# Editing a minibinder against a bacterial DUF4160 protein

Target, a bacterial DUF4160 domain-containing protein (possibly one domain of it): MPTVKNISSPYRFFFYSFDCNEPMHVHVQRERMACKFWLEPIALSKNHGFTSKELNTIREIIYNNRNKIVEAWHEHCGEASRSEN

Starting minibinder, 94 residues: MSEKEKLKIKGREYLKIAKELKEKFKKYPDALIYIKDYGDLNVAHLLDHLEDSINFLLNNVDKAKDVKQYIKNEKAMKYFLKEVIKFYKELISQ

Computed backbone of the complex, before any changes:
């Protein structure tokens, strides 16, 4: 499941299956808006349509949930990469 | 031909396709595509991200010690591009 569970609505946090060889990051979506944040350190990578205020809210949510998101990244990309073993 | 060379040939092909699709979707900037397990995604944003990820593959695969993840990525890129092509064909046939 690419979606990170149990993080606040209305934003969806998720990972694409073709990104696991990149540094850790998370995609964020609400309606037709989307952005990407790196996780180490937390920093905006790209924004499509979110306002600066919304990006600050999203950054705070990521900061407060960082361990959960990093664990979810490992589970998502570890399943894709761990089949290498 | 090496696996790295095969991946680069496919990556260049996918990059061309992604760029062509981005041009086609300029008329439909708010179009949403449903992708299993991802739900509704803005197609223009998906294509922009695909282009970035394909470029990452092309710029980094030669340095990789192991290509297994790049092979998985190539297959996923192909899947997403095929879904977008199918969506576009349905969109213009209406």
């Amino acid at each position: 499941m690419p979606t990170v569970k149990n993080i606040s609505s209305p934003y969806r946090f998720f990972f694409y299956s073709f990104d696991c060889n990149e540094p850790m990051h998370v995609h964020v979506q609400r309606e037709r808006m989307a952005c990407k944040f790196w996780l180490e350190p937390i920093a905006l990578s790209k924004n499509h349509g979110f306002t600066s205020k919304e990006l600050n809210t999203i950054r705070e949510i990521i900061y407060n949930n960082r361990n959960k998101i990093v664990e979810a990244w490992h589970e998502h990309c570890g399943e894709a990469s761990r089949s290498e073993n | 031909m090496s696996e790295k060379e095969k991946l680069k040939i496919k990556g260049r092909e996918y990059l061309k396709i992604a760029k062509e699709l981005k041009e086609k979707f300029k008329k439909y900037p708010d179009a949403l595509i449903y992708i299993k397990d991802y739900g509704d995604l803005n197609v223009a944003h998906l294509l922009d991200h695909l282009e970035d990820s394909i470029n990452f593959l092309l710029n980094n695969v030669d340095k990789a010690k192991d290509v297994k993840q790049y092979i998985k990525n190539e297959k996923a890129m192909k899947y997403f591009l095929k879904e977008v092509i199918k969506f576009y064909k349905e969109l213009i046939s209406q």

The site spans target strands bearing Phe14, His27, Lys46 and His48, and a loop that includes Tyr16, Phe18 and Asn21. The binder meets it mainly with its second strand (Tyr38 to Leu41), second helix (His45 to Phe56) and third helix (Gln69 to Phe80).

All structures here are computed, and every binding outcome is a prediction from a modeled interface rather than a measurement. Each candidate is built on and compared with the working design, the best one so far.

## Asp48Gln

The binder with Asp48Gln is predicted to underperform the working design. Asp48, on the second helix, forms a salt bridge with target Lys46, whereas neutral glutamine finds no lasting partner. Losing the charge pair plausibly contributes, and the edit is dropped.

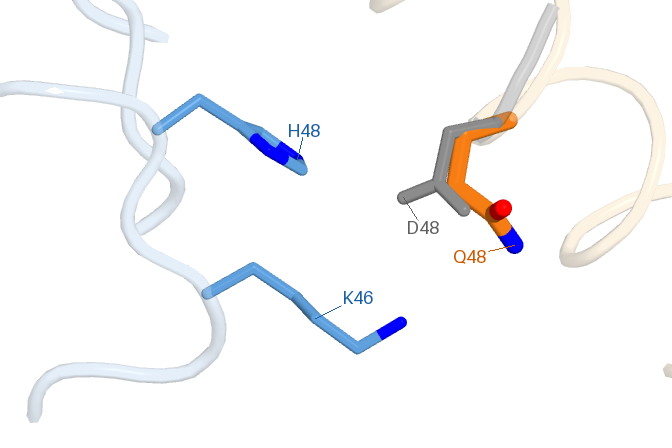
Asp48Gln beside target Lys46 and His48, with the old side chain gray, the new one orange and target residues blue. Only one of the repeated predictions is pictured each time, with dashes for its possible hydrogen bonds; the text goes by what most predictions agree on, which may be fewer bonds.

## Asp66Thr

Asp66Thr is computed to be an affinity-enhancing change. In this binder loop, aspartate has no stable target contact and threonine only grazes target Glu84. Elsewhere, binder Leu32 and Asn42 engage target Arg32, and binder His45 reaches target Ala34. Removing a negative charge near a glutamate may help, though the local contacts explain little. Thr66 joins the working design.

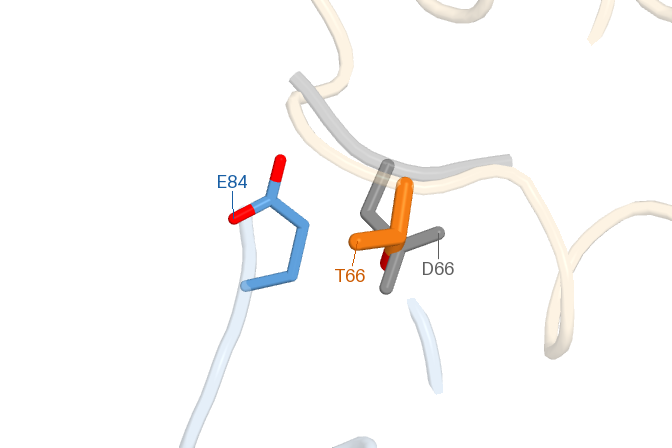
Asp66Thr with target Glu84.

## Gln69Arg

In silico, Gln69Arg should lower affinity for the target. Gln69, on the third helix, rests against target Asn21 and Ala80. Arginine keeps the Asn21 contact and hydrogen bonds to the backbones of target Cys20 and Cys77. However, binder Asp40 and Asn42 lose hydrogen bonds across the interface, so the longer side chain may gain locally at the second strand's expense. Gln69 stays.

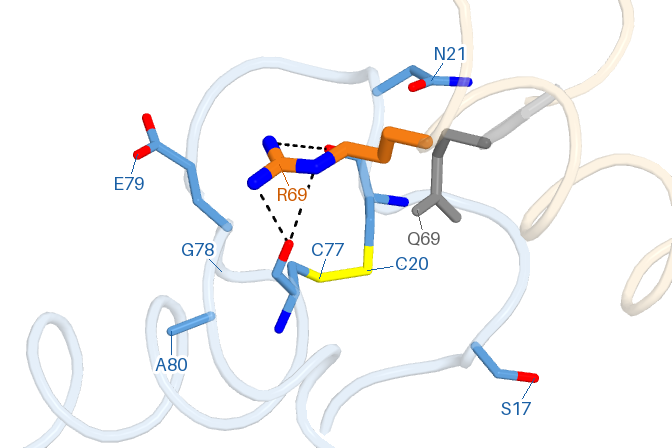
Gln69Arg near target Cys20, Asn21, Cys77 and Ala80.

## Leu41Glu, Lys65Val and Ala76Leu

Modeling Leu41Glu, Lys65Val and Ala76Leu together suggests much poorer binding. Binder Leu41 lies against target Phe14 and Tyr16. Glutamate trades that packing for a salt bridge to target Arg12 and a hydrogen bond to Tyr16. Val65 gives up a faint touch on target Glu84, while Leu76 adds target Ser17 to its Phe18 contact. A charge on an aromatic patch is the likeliest problem, although no edit is tested alone. All are dropped.

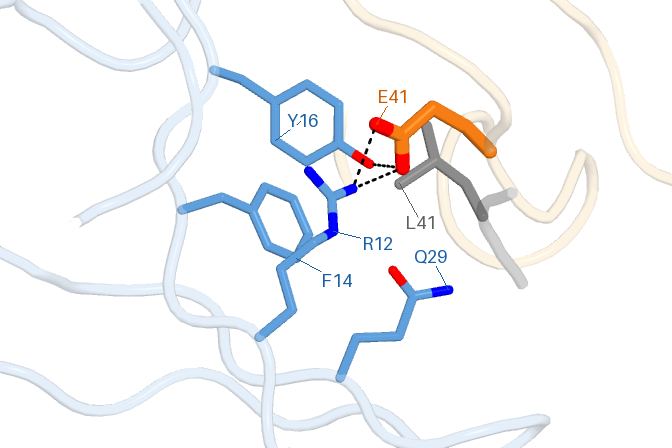
Leu41Glu among target Arg12, Phe14, Tyr16 and Gln29.

## Leu50Asn, Lys65Ala and Tyr70Lys

The binder with Leu50Asn, Lys65Ala and Tyr70Lys is expected to roughly match the working design. Asn50 loosens the leucine's contact with target Phe18, Lys70 loosens the tyrosine's with target Asn21, and Ala65 brushes Asn21 instead of Glu84. New contacts, including binder His45 against target Lys36, may compensate. The working design is unchanged.

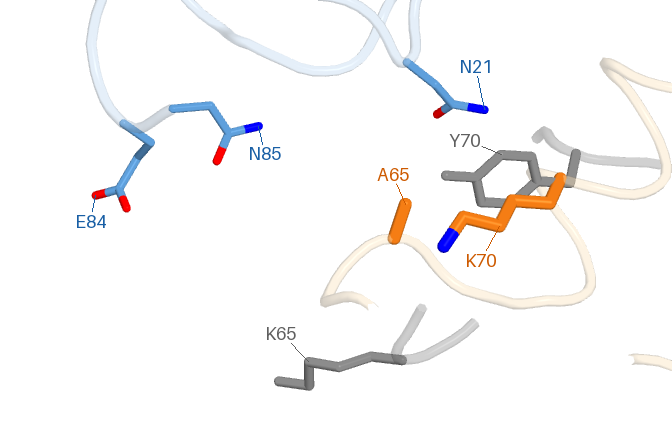
Tyr70Lys and Lys65Ala with target Asn21, Glu84 and Asn85.

## Ala64Leu

Ala64Leu is predicted to be an affinity-reducing change. This loop alanine just reaches target Glu84, and leucine makes no persistent contact. Binder Asp30 and Leu32 also leave target Arg32, and binder Asp40 loses its backbone bond to target Arg12. The effect seems indirect, with no clear local cause. Ala64 stays.

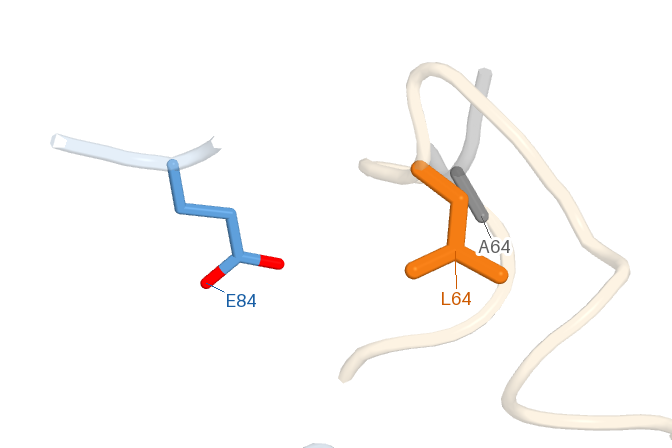
Ala64Leu with target Glu84.

## Leu32Val, Leu50Phe and Phe56Tyr

In silico, Leu32Val with Leu50Phe and Phe56Tyr should leave affinity about the same. On the first strand, the shorter Val32 loses target Arg32. Phe50 meets target Phe18 as leucine does, and Tyr56 extends the phenylalanine's contact with target Asn21 and Glu22 to Pro23. These conservative swaps may be individually mild or may cancel out. None is kept.

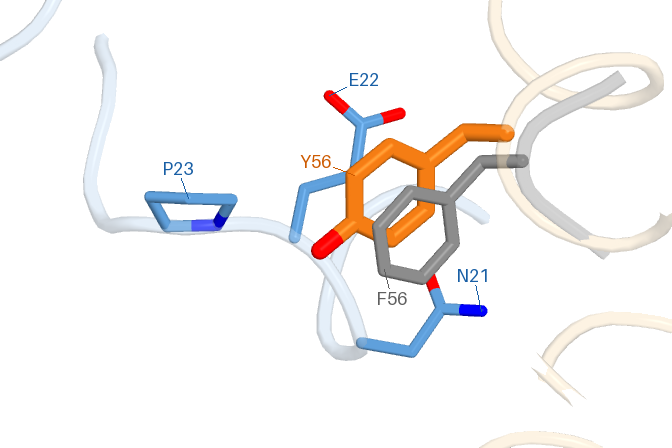
Phe56Tyr against target Asn21, Glu22 and Pro23.

## Leu32Ser, Leu41Val and Met77Asn

Modeling Leu32Ser, Leu41Val and Met77Asn suggests poorer binding. Ser32 loses target Arg32, Val41 leaves target Phe14 and only skims Tyr16, and Asn77 retains little of the methionine's contact with target Phe18. Each edit removes nonpolar surface, a plausible shared cause, but their contributions cannot be separated. The candidate is set aside.

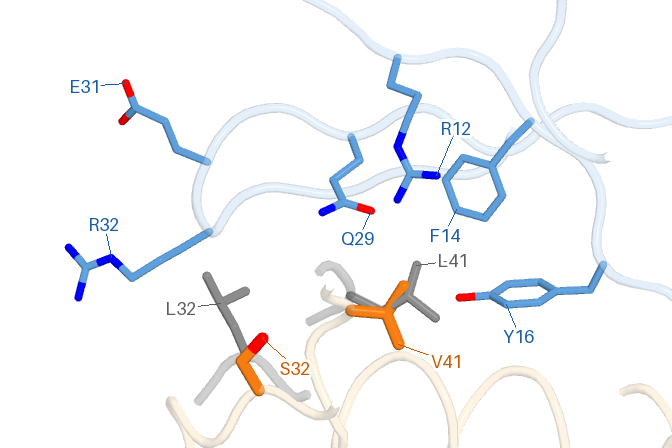
Leu41Val and Leu32Ser with target residues including Phe14, Tyr16 and Arg32.

## Met77Glu

The binder with Met77Glu is predicted to perform about as well as the working design. Glutamate on the third helix gives up the methionine's contact with target Phe18, so that contact appears dispensable. Meanwhile, binder His49 loses hydrogen bonds to target Asp19 and His27, and binder Asn42 gains one to target Gln29. Met77 remains.

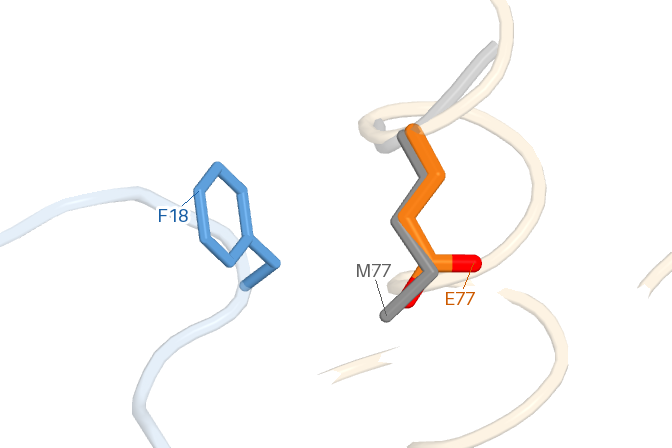
Met77Glu with target Phe18.

## Asp40Ile

Asp40Ile is computed to be roughly affinity-neutral. Asp40, on the second strand, hydrogen bonds through its backbone to target Arg12 and Gln29, and isoleucine keeps the Gln29 bond. Because this position works through its main chain, side-chain identity probably matters little. The edit is not adopted.

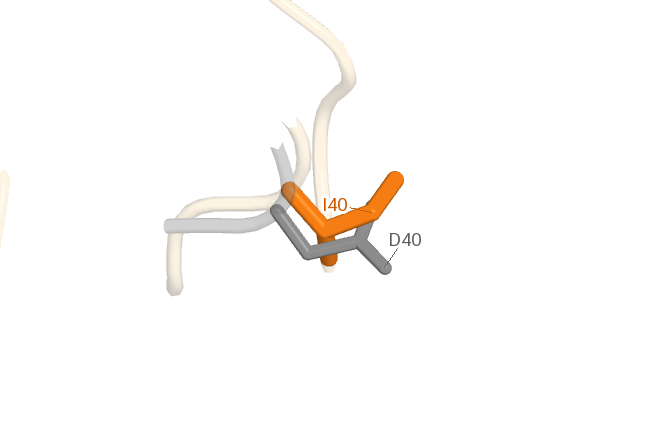
Asp40Ile, with no target residue close enough to be drawn.

## His49Glu

In silico, His49Glu should not appreciably alter affinity. On the second helix, His49 sits against target Tyr16, Phe18 and Lys36 and hydrogen bonds to target Asp19 and His27. Glutamate keeps the aromatic contacts and replaces those bonds with salt bridges to target Lys36 and Lys46, but lies near the like-charged Asp19. Attraction and repulsion may balance. His49 remains.

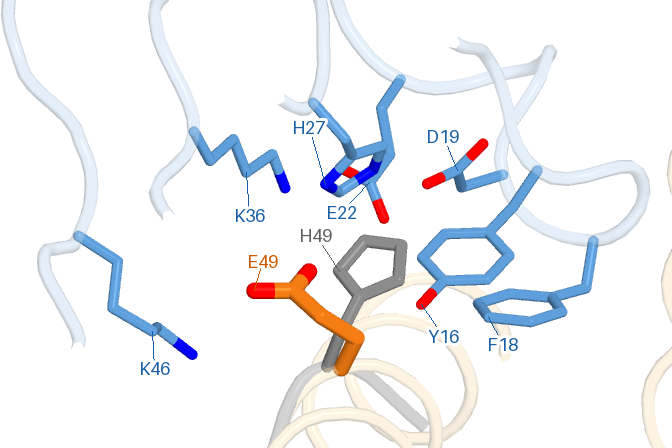
His49Glu among target Tyr16, Phe18, Asp19, His27, Lys36 and Lys46.

## His49Ala

Modeling His49Ala suggests better binding. Alanine keeps only the contacts with target Tyr16 and Phe18. Nearby, binder His45 gains a hydrogen bond to the backbone of target Cys35 and contact with Lys36, while binder Asn42 bonds to target Gln29. Binder Asp48 loses its salt bridge to target Lys46, so that pair is not essential.

A small side chain may let the helix settle without burying polar atoms, which would also explain why glutamate brings no gain. Ala49 enters the working design.

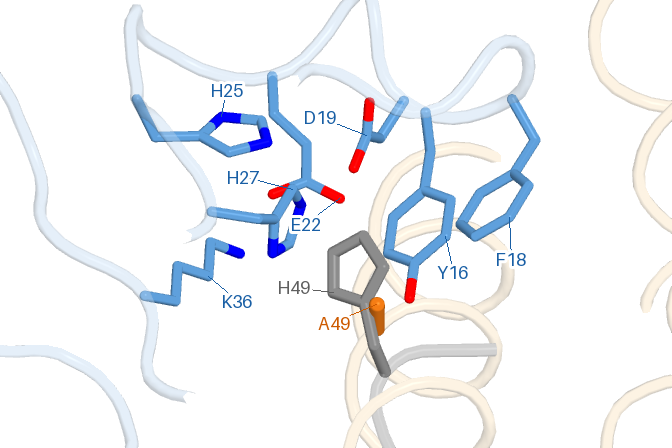
His49Ala near target Tyr16, Phe18, Asp19, His27 and Lys36.

## His45Tyr, Lys65Gly and Met77Trp

The binder with His45Tyr, Lys65Gly and Met77Trp is expected to be about level with the working design. Like histidine, Tyr45 hydrogen bonds to target His27 and the Cys35 backbone and lies against Ala34 and His48, suggesting that either ring fits. Binder position 65 is out of contact before and after. Trp77 firms up the methionine's now marginal contact with target Phe18. None is carried forward.

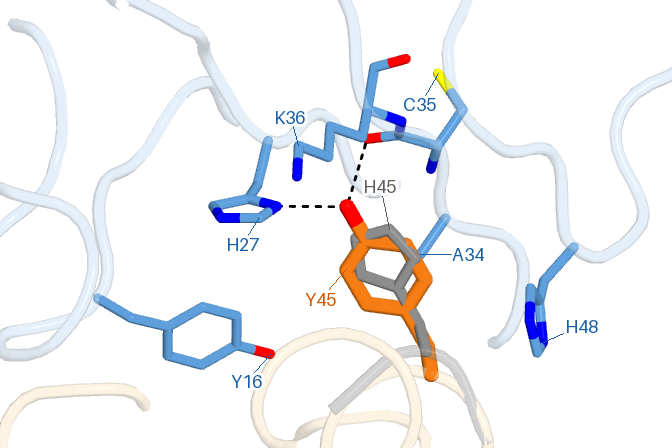
His45Tyr among target His27, Ala34, Cys35, Lys36 and His48.

## Tyr38Ser, Asp48Glu and Phe56Arg

Tyr38Ser, Asp48Glu and Phe56Arg together are predicted to reduce affinity sharply. Binder Tyr38 covers target Pro2, Phe14 and Tyr16 and hydrogen bonds to the Ser17 backbone. Serine loses all of this, keeping its backbone bond to target Arg12 and touching Met1. Arg56 keeps target Glu22 but loses Asn21. Glu48 restores the salt bridge to target Lys46, which does not rescue the candidate. Lost aromatic packing is the probable cause, and the set is dropped.

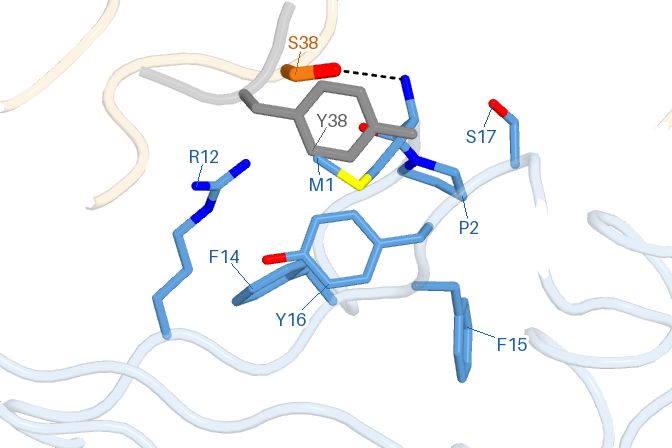
Tyr38Ser with target residues including Met1, Pro2, Phe14, Tyr16 and Ser17.

## Leu32Gln, Tyr38Asp and Ser53Asn

In silico, Leu32Gln with Tyr38Asp and Ser53Asn should greatly lower affinity. Asp38 replaces all the tyrosine's contacts with a backbone hydrogen bond to target Met1, and binder Asp40 and Asn42 lose their bonds to target Gln29. Gln32 leaves target Arg32. Asn53 keeps the serine's hold on target Phe18 and adds a bond to Asn21. Removing Tyr38 again accompanies a large predicted loss, implicating it without isolating it. The working design stands.

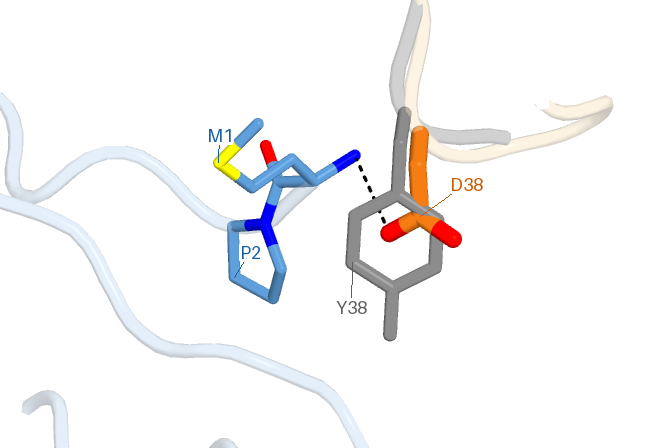
Tyr38Asp near target Met1 and Pro2, with the old binder laid onto the new pose.

## Leu32Arg

Modeling Leu32Arg suggests poorer binding. Binder Leu32 rests on target Arg32, while the new arginine instead hydrogen bonds to the backbone of target Glu31. Binder Asn42 loses its hydrogen bonds, and binder Leu41 leaves target Phe14. Since the valine-containing candidate holds level without the Arg32 contact, added charge or length may matter more than the lost packing. Leu32 stays.

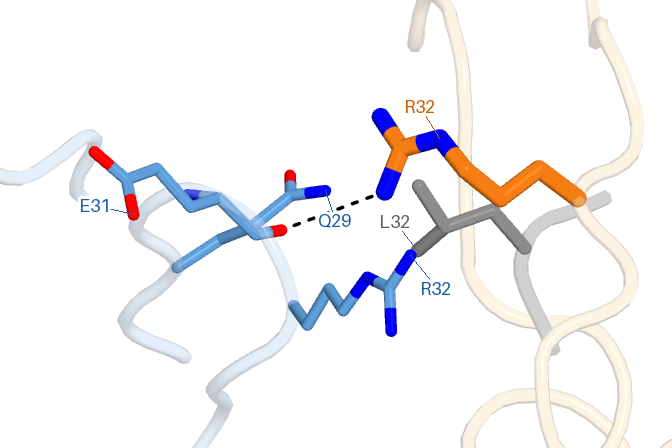
Leu32Arg near target Gln29, Glu31 and Arg32.

## Ala44Leu, Ala76Asp and Met77Trp

The binder with Ala44Leu, Ala76Asp and Met77Trp is predicted to outbind the working design. On the second helix, Leu44 turns a glancing contact with target His48 into real packing. On the third, Asp76 hydrogen bonds to target Ser17, which alanine only touches, and still meets Phe18. Trp77 sits more fully against Phe18 than methionine, and binder Lys72 gains a bond to the Ser17 backbone. Trp77 also appears in a neutral candidate, and no single edit can be credited. All three are kept.

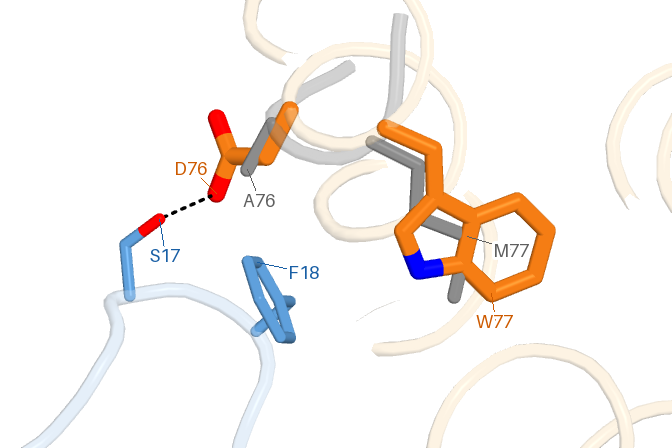
Ala76Asp and Met77Trp beside target Ser17 and Phe18.

## The resulting design

The best design overall combines Ala44Leu, His49Ala, Asp66Thr, Ala76Asp and Met77Trp. It is predicted to bind far better than the starting binder, and its modeled interface is confident.

Final sequence: MSEKEKLKIKGREYLKIAKELKEKFKKYPDALIYIKDYGDLNVLHLLDALEDSINFLLNNVDKAKTVKQYIKNEKDWKYFLKEVIKFYKELISQ

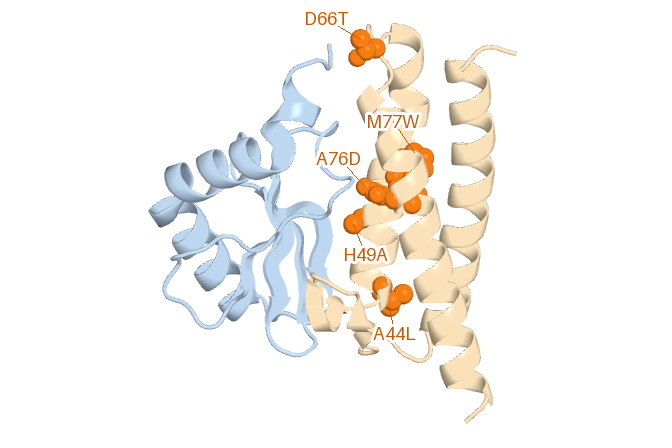
The whole final complex, with the target pale blue, the binder pale orange and side chains that differ from the start as orange spheres.

## What this target wants from a binder

The predictions favor covering the target's aromatic residues. Binder Tyr38 and Leu41 lie over target Pro2, Phe14 and Tyr16, and every candidate that shrinks either or gives it a charge fares worse, though always alongside other edits. Target Phe18 is surrounded by binder Leu46, Ala49, Leu50, Ser53, Asn73, Asp76, Trp77 and Phe80. Within that group, position 49 does best small and nonpolar, while 50 and 77 appear tolerant.

Around this core, the models favor backbone hydrogen bonds from binder positions 40 and 42, a hydrogen-bonding ring at 45, an aromatic at 56 and a nonpolar residue at 32. At 48, aspartate is preferred to glutamine, and in the loop, threonine at 66 is preferred to aspartate. Leu44, Asp76 and Trp77 are supported as a set.

The predictions argue against arginine at binder positions 32 and 69, leucine at 64, and trading aromatic packing for charge pairs. An added salt bridge or hydrogen bond is no guarantee of better predicted binding, especially when contacts along the second strand slip.